A minibinder against an anti-sigma regulatory factor

A tryptophan on a short helical stretch was the most distinctive residue of this site, with several binder side chains gathered around its ring. It belonged to the anti-sigma regulatory factor (Ser/Thr protein kinase) of Actinocorallia herbida, the target of a 77-residue minibinder. All structures and effects described here were computed, and none was measured by experiment.

Target sequence: MTQDDLFLTLLASPATPGLARTLISQRLTKWNMTDILDNALIVASELLANAVEAAPGAELRLHLRHVQNPRGILFRVWDPSPRAPLPRATAALTLTSIDAAPEDAWDHGGGWGLPIVQSLSTACGHTPTPPKGKWVWSHLTS

Starting binder: NLYKKLREQVKSYFEKDPNITYKEIKKIGIKIAKEVELEKGSVQSFIKYLRLFRSALEDFALDNGISPEELRDFFKQ

Folding the sequences together gives this model.
Amino acid sequence: MTQDDLFLTLLASPATPGLARTLISQRLTKWNMTDILDNALIVASELLANAVEAAPGAELRLHLRHVQNPRGILFRVWDPSPRAPLPRATAALTLTSIDAAPEDAWDHGGGWGLPIVQSLSTACGHTPTPPKGKWVWSHLTS
Amino acid sequence: NLYKKLREQVKSYFEKDPNITYKEIKKIGIKIAKEVELEKGSVQSFIKYLRLFRSALEDFALDNGISPEELRDFFKQ
């Protein structure tokens, strides 16, 4: 299609976040946007992990768009689940909790997924798509 | 970029010790993430580093023949 868009249908599986990371790395390098690559990879991994959890085995849609004014990307994932991204467990990572049980932060999709997406994104949210499903999206600026 | 640097670091750990376990590498990643958190002064920096490290490890495992079905079991240890 256009050079400004990558649009894919992917199967929800444990391998999906890694495939997406490869495709995003290739596209951001091509767009000369490696300054936001680390953040984009984190955001994509969290959004895809949430989609896989919400709709295991389903078809997911992935959209990566090069945007301008301001320069950046839109990244979004569609899954067929009607559930909005839910509030996380309230287990906050603090210096004390990190010292006591740092392994609790290892998992994707834990209570830290949505907060870190929000902190790394210029904007993020979700958009229902009647009759089913939703896009969960992030806008990252360069 | 940090992700690319982490891919090389993960590869290096396996080259230095082919019998290293994913549990041992996980401990290394957590330790370094705590050091980064202390330097940057934020819990967000800890989580960012750790999530990229885990992603680099996952992608190394996939490149070296760990099936999608096996990945979940690897990260539960």

The binder's third helix formed most of the interface. Its nonpolar side chains met target W106 and a patch including L93, I98, W112 and I116, while its polar ones reached target R21, N39 and E46. Each round changed the best design so far, called the reference, and was compared with it.

In round 1, incorporating Y3L was predicted to reduce affinity. In the binder's first helix, Y3 had rested against target L41 and hydrogen bonded through its backbone to target D38. Leucine kept the first contact but lost the bond, suggesting that the aromatic ring helped to position the main chain.

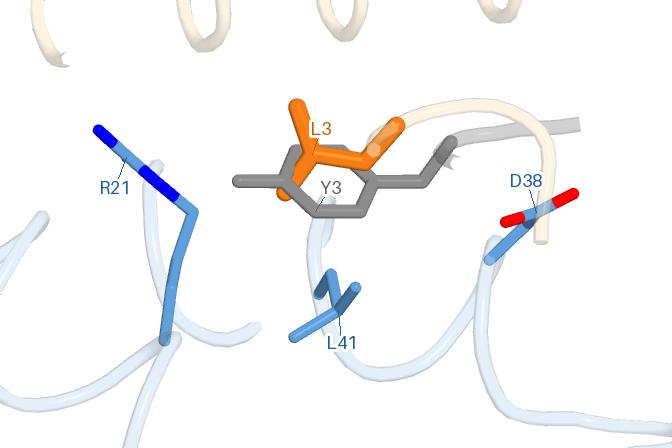
Y3L is shown with target R21, D38 and L41, the old side chain in gray, the new in orange and target residues in blue. The close-ups each come from a single predicted structure, whose polar contacts are dashed; the text follows the consensus of the predictions, so the two can differ.

Round 2 combined K26R+K48R+R51F+F75A, and predicted binding moved downward. In the third helix, F51 traded arginine's salt bridge with target E46 and its bonds to the target backbone for packing against I42, E46, W106 and I116. Binder R48 lacked lysine's hydrogen bond to target N39. New salt bridges from binder R26 and R54 apparently did not compensate, though no single change could be blamed.

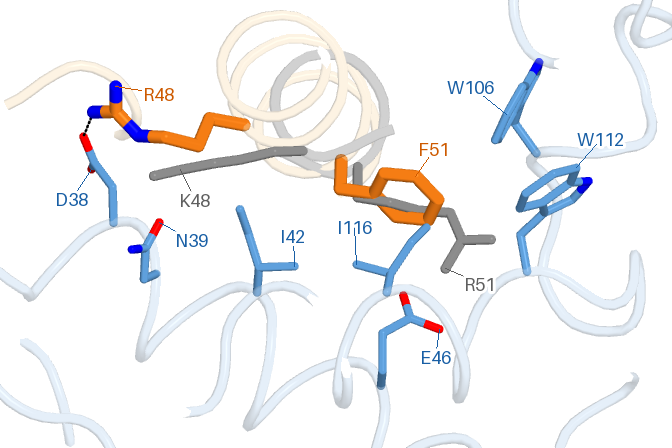
R51F and K48R are shown with target N39, I42, E46, W106 and I116.

The K34N+R51N+S55Q+L57I variant of round 3 was expected to bind worse. Binder N51, short and neutral, touched target I42 and gave up arginine's polar contacts. Binder Q55 hydrogen bonded to target S45 in place of R21, and I57 stayed against target W106. Their separate effects could not be resolved.

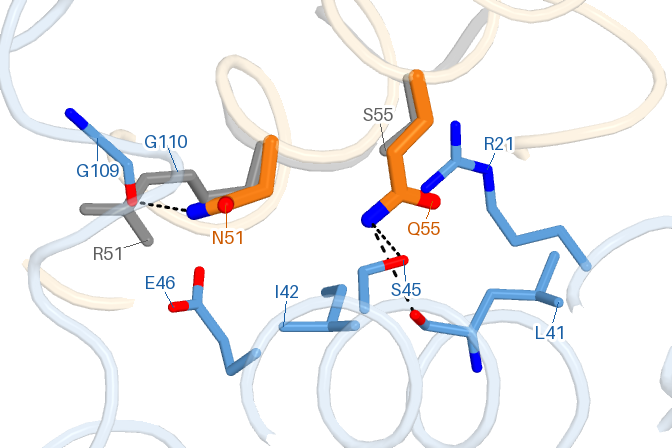
R51N and S55Q are shown with target R21, I42, S45 and E46.

Round 4 examined F46Y+K48P+R54I+D59T, and the prediction was far weaker binding. No reliable pose emerged, so new contacts could not be read. Proline may have disrupted the third helix, and threonine could not preserve the salt bridge from binder D59 to target R21. The starting design remained the reference.

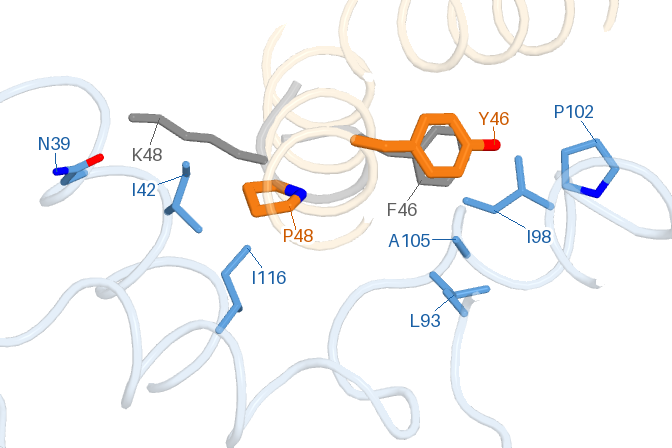
F46Y and K48P are laid onto the earlier pose, near target N39, I42, I98 and P102.

In round 5, incorporating K26R alone was predicted to raise affinity. In the second helix, lysine had lain against target E103 and W106, whereas arginine contacted only W106. A flat guanidinium group can pair well with an indole ring, but the contacts alone did not explain the gain. This variant became the reference.

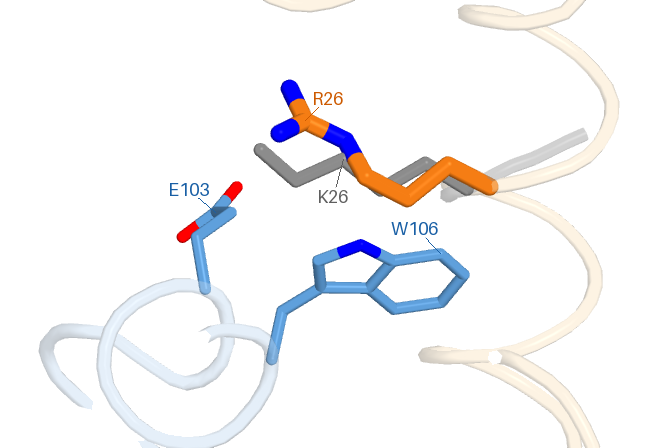
K26R is shown with target E103 and W106.

For R26F+Q44E+R54H+S55R in round 6, computed binding fell steeply. Binder F26 only grazed target W106, and H54 lost arginine's packing and backbone bond with that residue. Binder R55 reached target E46 but brought a positive charge close to target R21, while E44 bonded to target S119. Repulsion and a poorly covered tryptophan plausibly outweighed the new pairings.

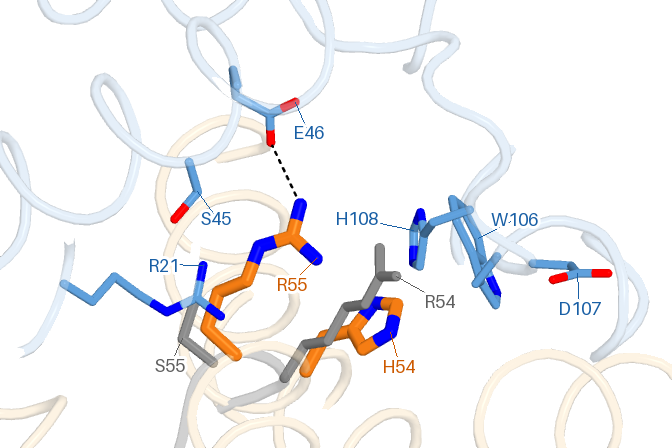
S55R and R54H are shown with target R21, E46, W106 and H108.

The L2H+K4H+V43L+F46W variant of round 7 was modelled as binding far worse. Although larger, binder L43 lost valine's contacts with target T94 and L95, and W46 lost phenylalanine's contact with target P102, hinting at limited room. The histidines altered few contacts directly, but nearby binder N1 let go of target T34 and L37.

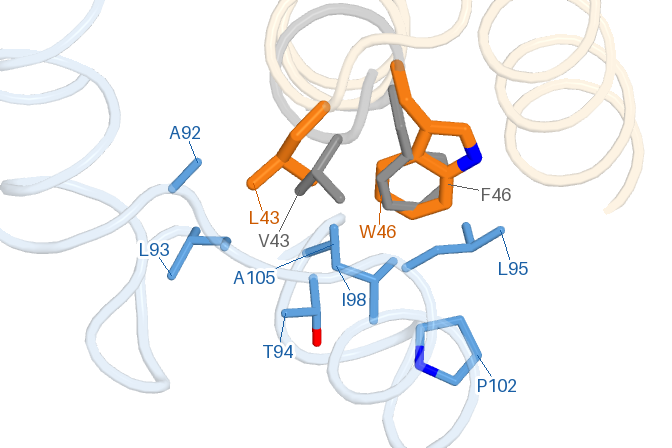
V43L and F46W are shown with target L93, T94, L95, I98 and P102.

Round 8 looked at E24Q, and the predicted effect on binding was negligible. Neither side chain at this second-helix position touched the target steadily, so its charge probably mattered little. The change was not kept.

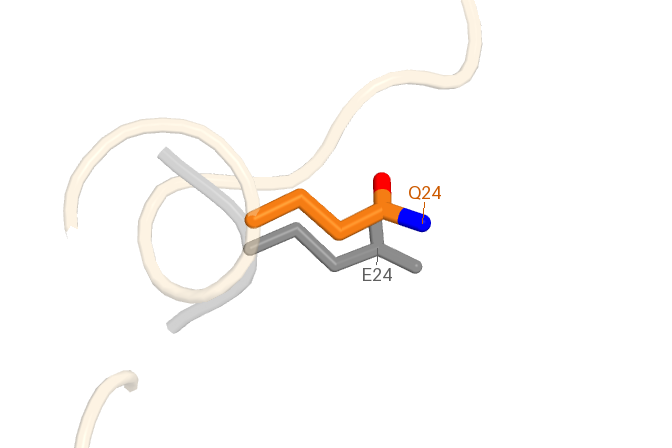
E24Q is shown, with no target residue close enough to draw.

Incorporating P68A in round 9 was predicted to lower affinity. In the fourth helix, proline had touched target P14, and alanine touched both P14 and A15, so local contacts did not account for the decline. Proline's rigidity may have helped to set the helix in place.

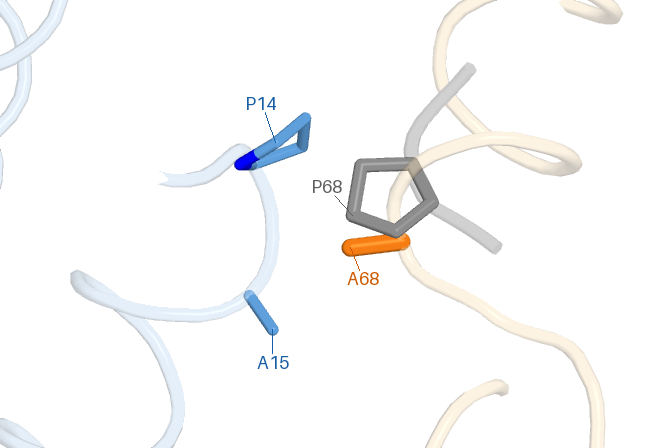
P68A is shown with target P14 and A15.

Round 10 brought V43M+K48M+L52Y+P68W, and predicted binding dropped sharply. The variant could not be placed with confidence. Three changes added bulk at existing contacts, including that of binder L52 with target D38 and I42, and M48 removed the amine that had bonded to target N39. Crowding was one possible cause.

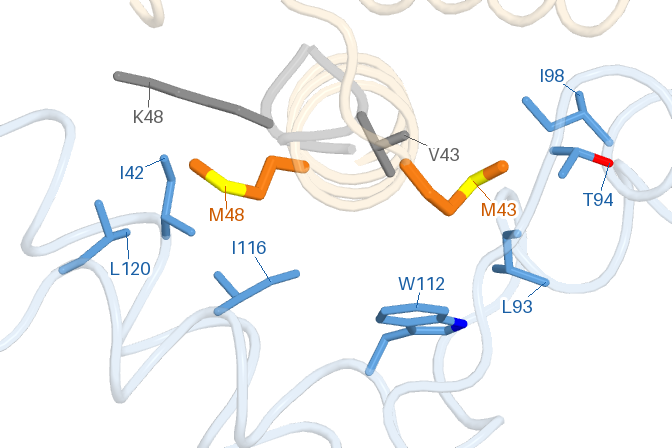
V43M and K48M are shown with target I42, L93, I98 and W112.

The E69M variant of round 11 was expected to bind less well. Binder E69, in the fourth helix, had leaned on target P14, while methionine found no lasting partner. Glutamate may also have stabilized the start of this helix, where negative charge is generally favorable.

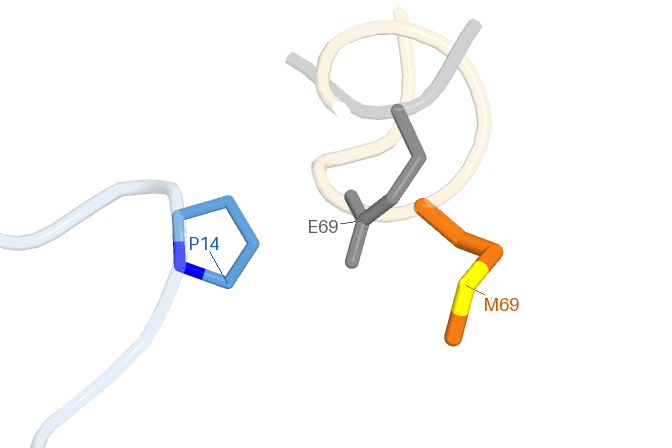
E69M is shown with target P14.

Round 12 tested N1S+S55N+L57N+P68A, and the prediction was much weaker binding. Binder N57 lost leucine's contact with target W106, and S1 lost the bond to the backbone of target T34. Hydrogen bonds from binder N55 to target R21 and S45 did not rescue the combination. P68A had been unfavorable alone, and losing nonpolar cover on the tryptophan may have added to the cost.

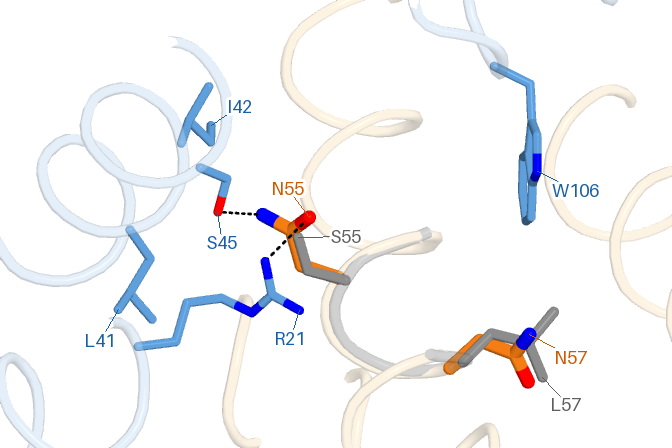
S55N and L57N are shown with target R21, S45 and W106.

In round 13, incorporating K27D+Q44L+K48R+S55Y was predicted to increase affinity. Where glutamine had only brushed the surface, binder L44 settled against target W112, I116 and S119. Binder R48 kept lysine's contacts and added a salt bridge to target D38. Binder Y55 extended across target R21, I42 and S45 and hydrogen bonded to E46, while D27 made no steady contact. Fuller packing and well-matched polar groups probably both helped, although no change was isolated. All four entered the new reference.

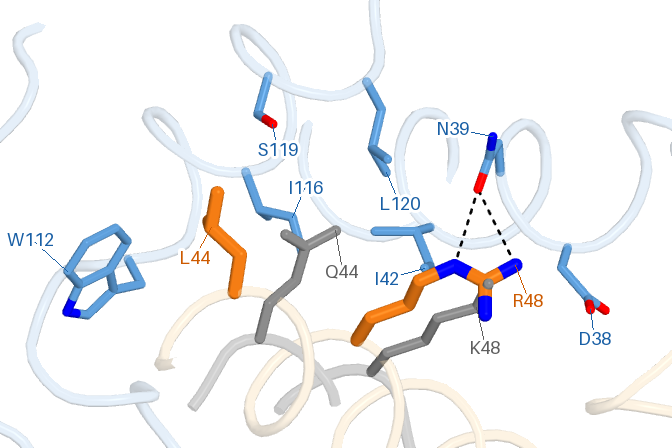
K48R and Q44L are shown with target D38, N39, W112, I116 and S119.

With R26K+R51L+F53E+D59N in round 14, computed binding declined greatly. No dependable pose was found. The changes reversed the earlier favorable K26R, put an acid where binder F53 had met target W106, and removed charges paired with target E46 and R21. Which of these mattered was unresolved.

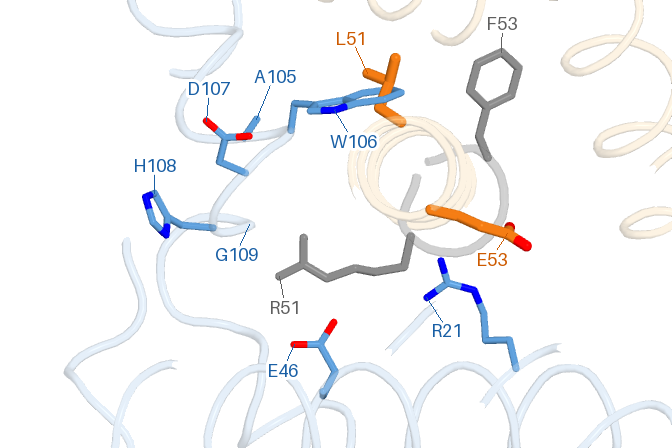
R51L and F53E are laid onto the earlier pose, near target E46, W106 and H108.

The F53S variant of round 15 was expected to bind about equally. Serine still touched target W106, as phenylalanine had, suggesting that a ring at this third-helix position added little. The reference was retained.

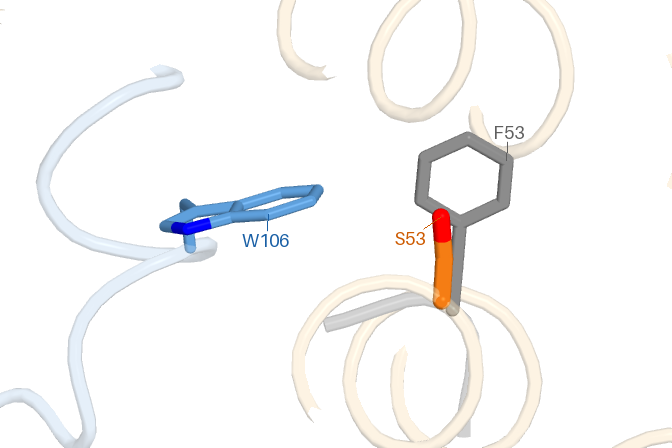
F53S is shown with target W106.

Round 16 considered R51L alone, and predicted binding was essentially unchanged. Leucine lost the salt bridge to target E46 and the bond to the backbone of H108, but lay against E46 and I116, and binder R26 gained a salt bridge with target D107. These gains may have balanced the losses. The change was not kept, but it argued against blaming earlier declines simply on the missing charge at binder position 51.

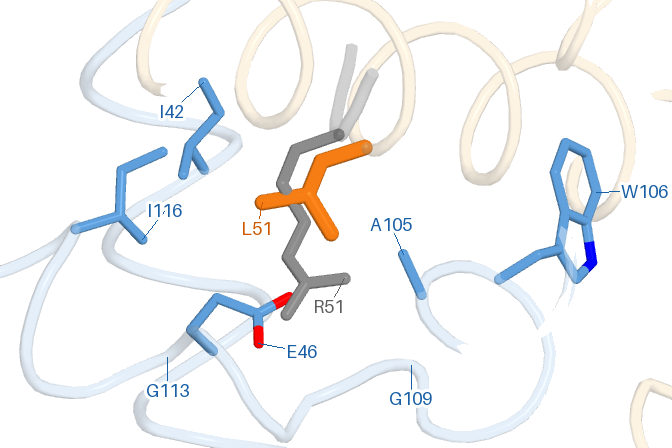
R51L is shown with target I42, E46, W106 and I116.

The best design was that of round 13, carrying K26R+K27D+Q44L+K48R+S55Y. It had a confidently modelled interface and was predicted to bind far better than the start.

Final binder: NLYKKLREQVKSYFEKDPNITYKEIRDIGIKIAKEVELEKGSVLSFIRYLRLFRYALEDFALDNGISPEELRDFFKQ

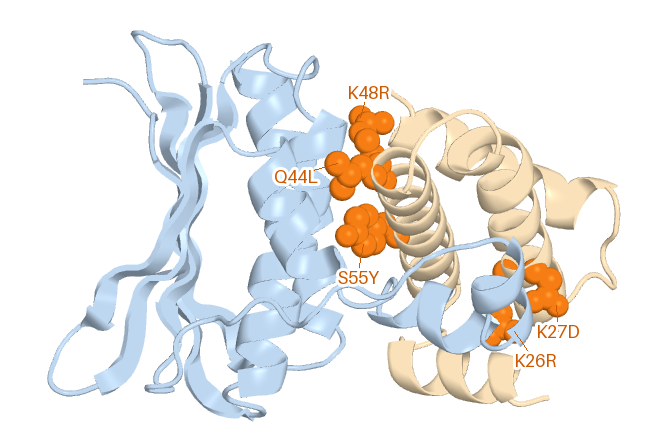
The final complex is shown with the target in pale blue, the binder in pale orange and side chains that differ from the start as orange spheres.

The predictions favored a binder that surrounded target W106, using arginine at 26, the only improvement isolated, together with L50, R54 and L57. At the nonpolar patch they favored binder V43, L44, F46 and I47. On the polar side, the preferred design set R48 against target D38 and N39, Y55 between target R21 and E46, and acids at 58 and 59 against R21. Binder Y3, P68 and E69 were each worth keeping at the edges, whereas position 51 tolerated leucine and 53 tolerated serine. On the less certain evidence of combined changes, the predictions disfavored extra bulk at 43 and 46, proline within the third helix, a positive charge at 55, and changes that uncovered the target's W106.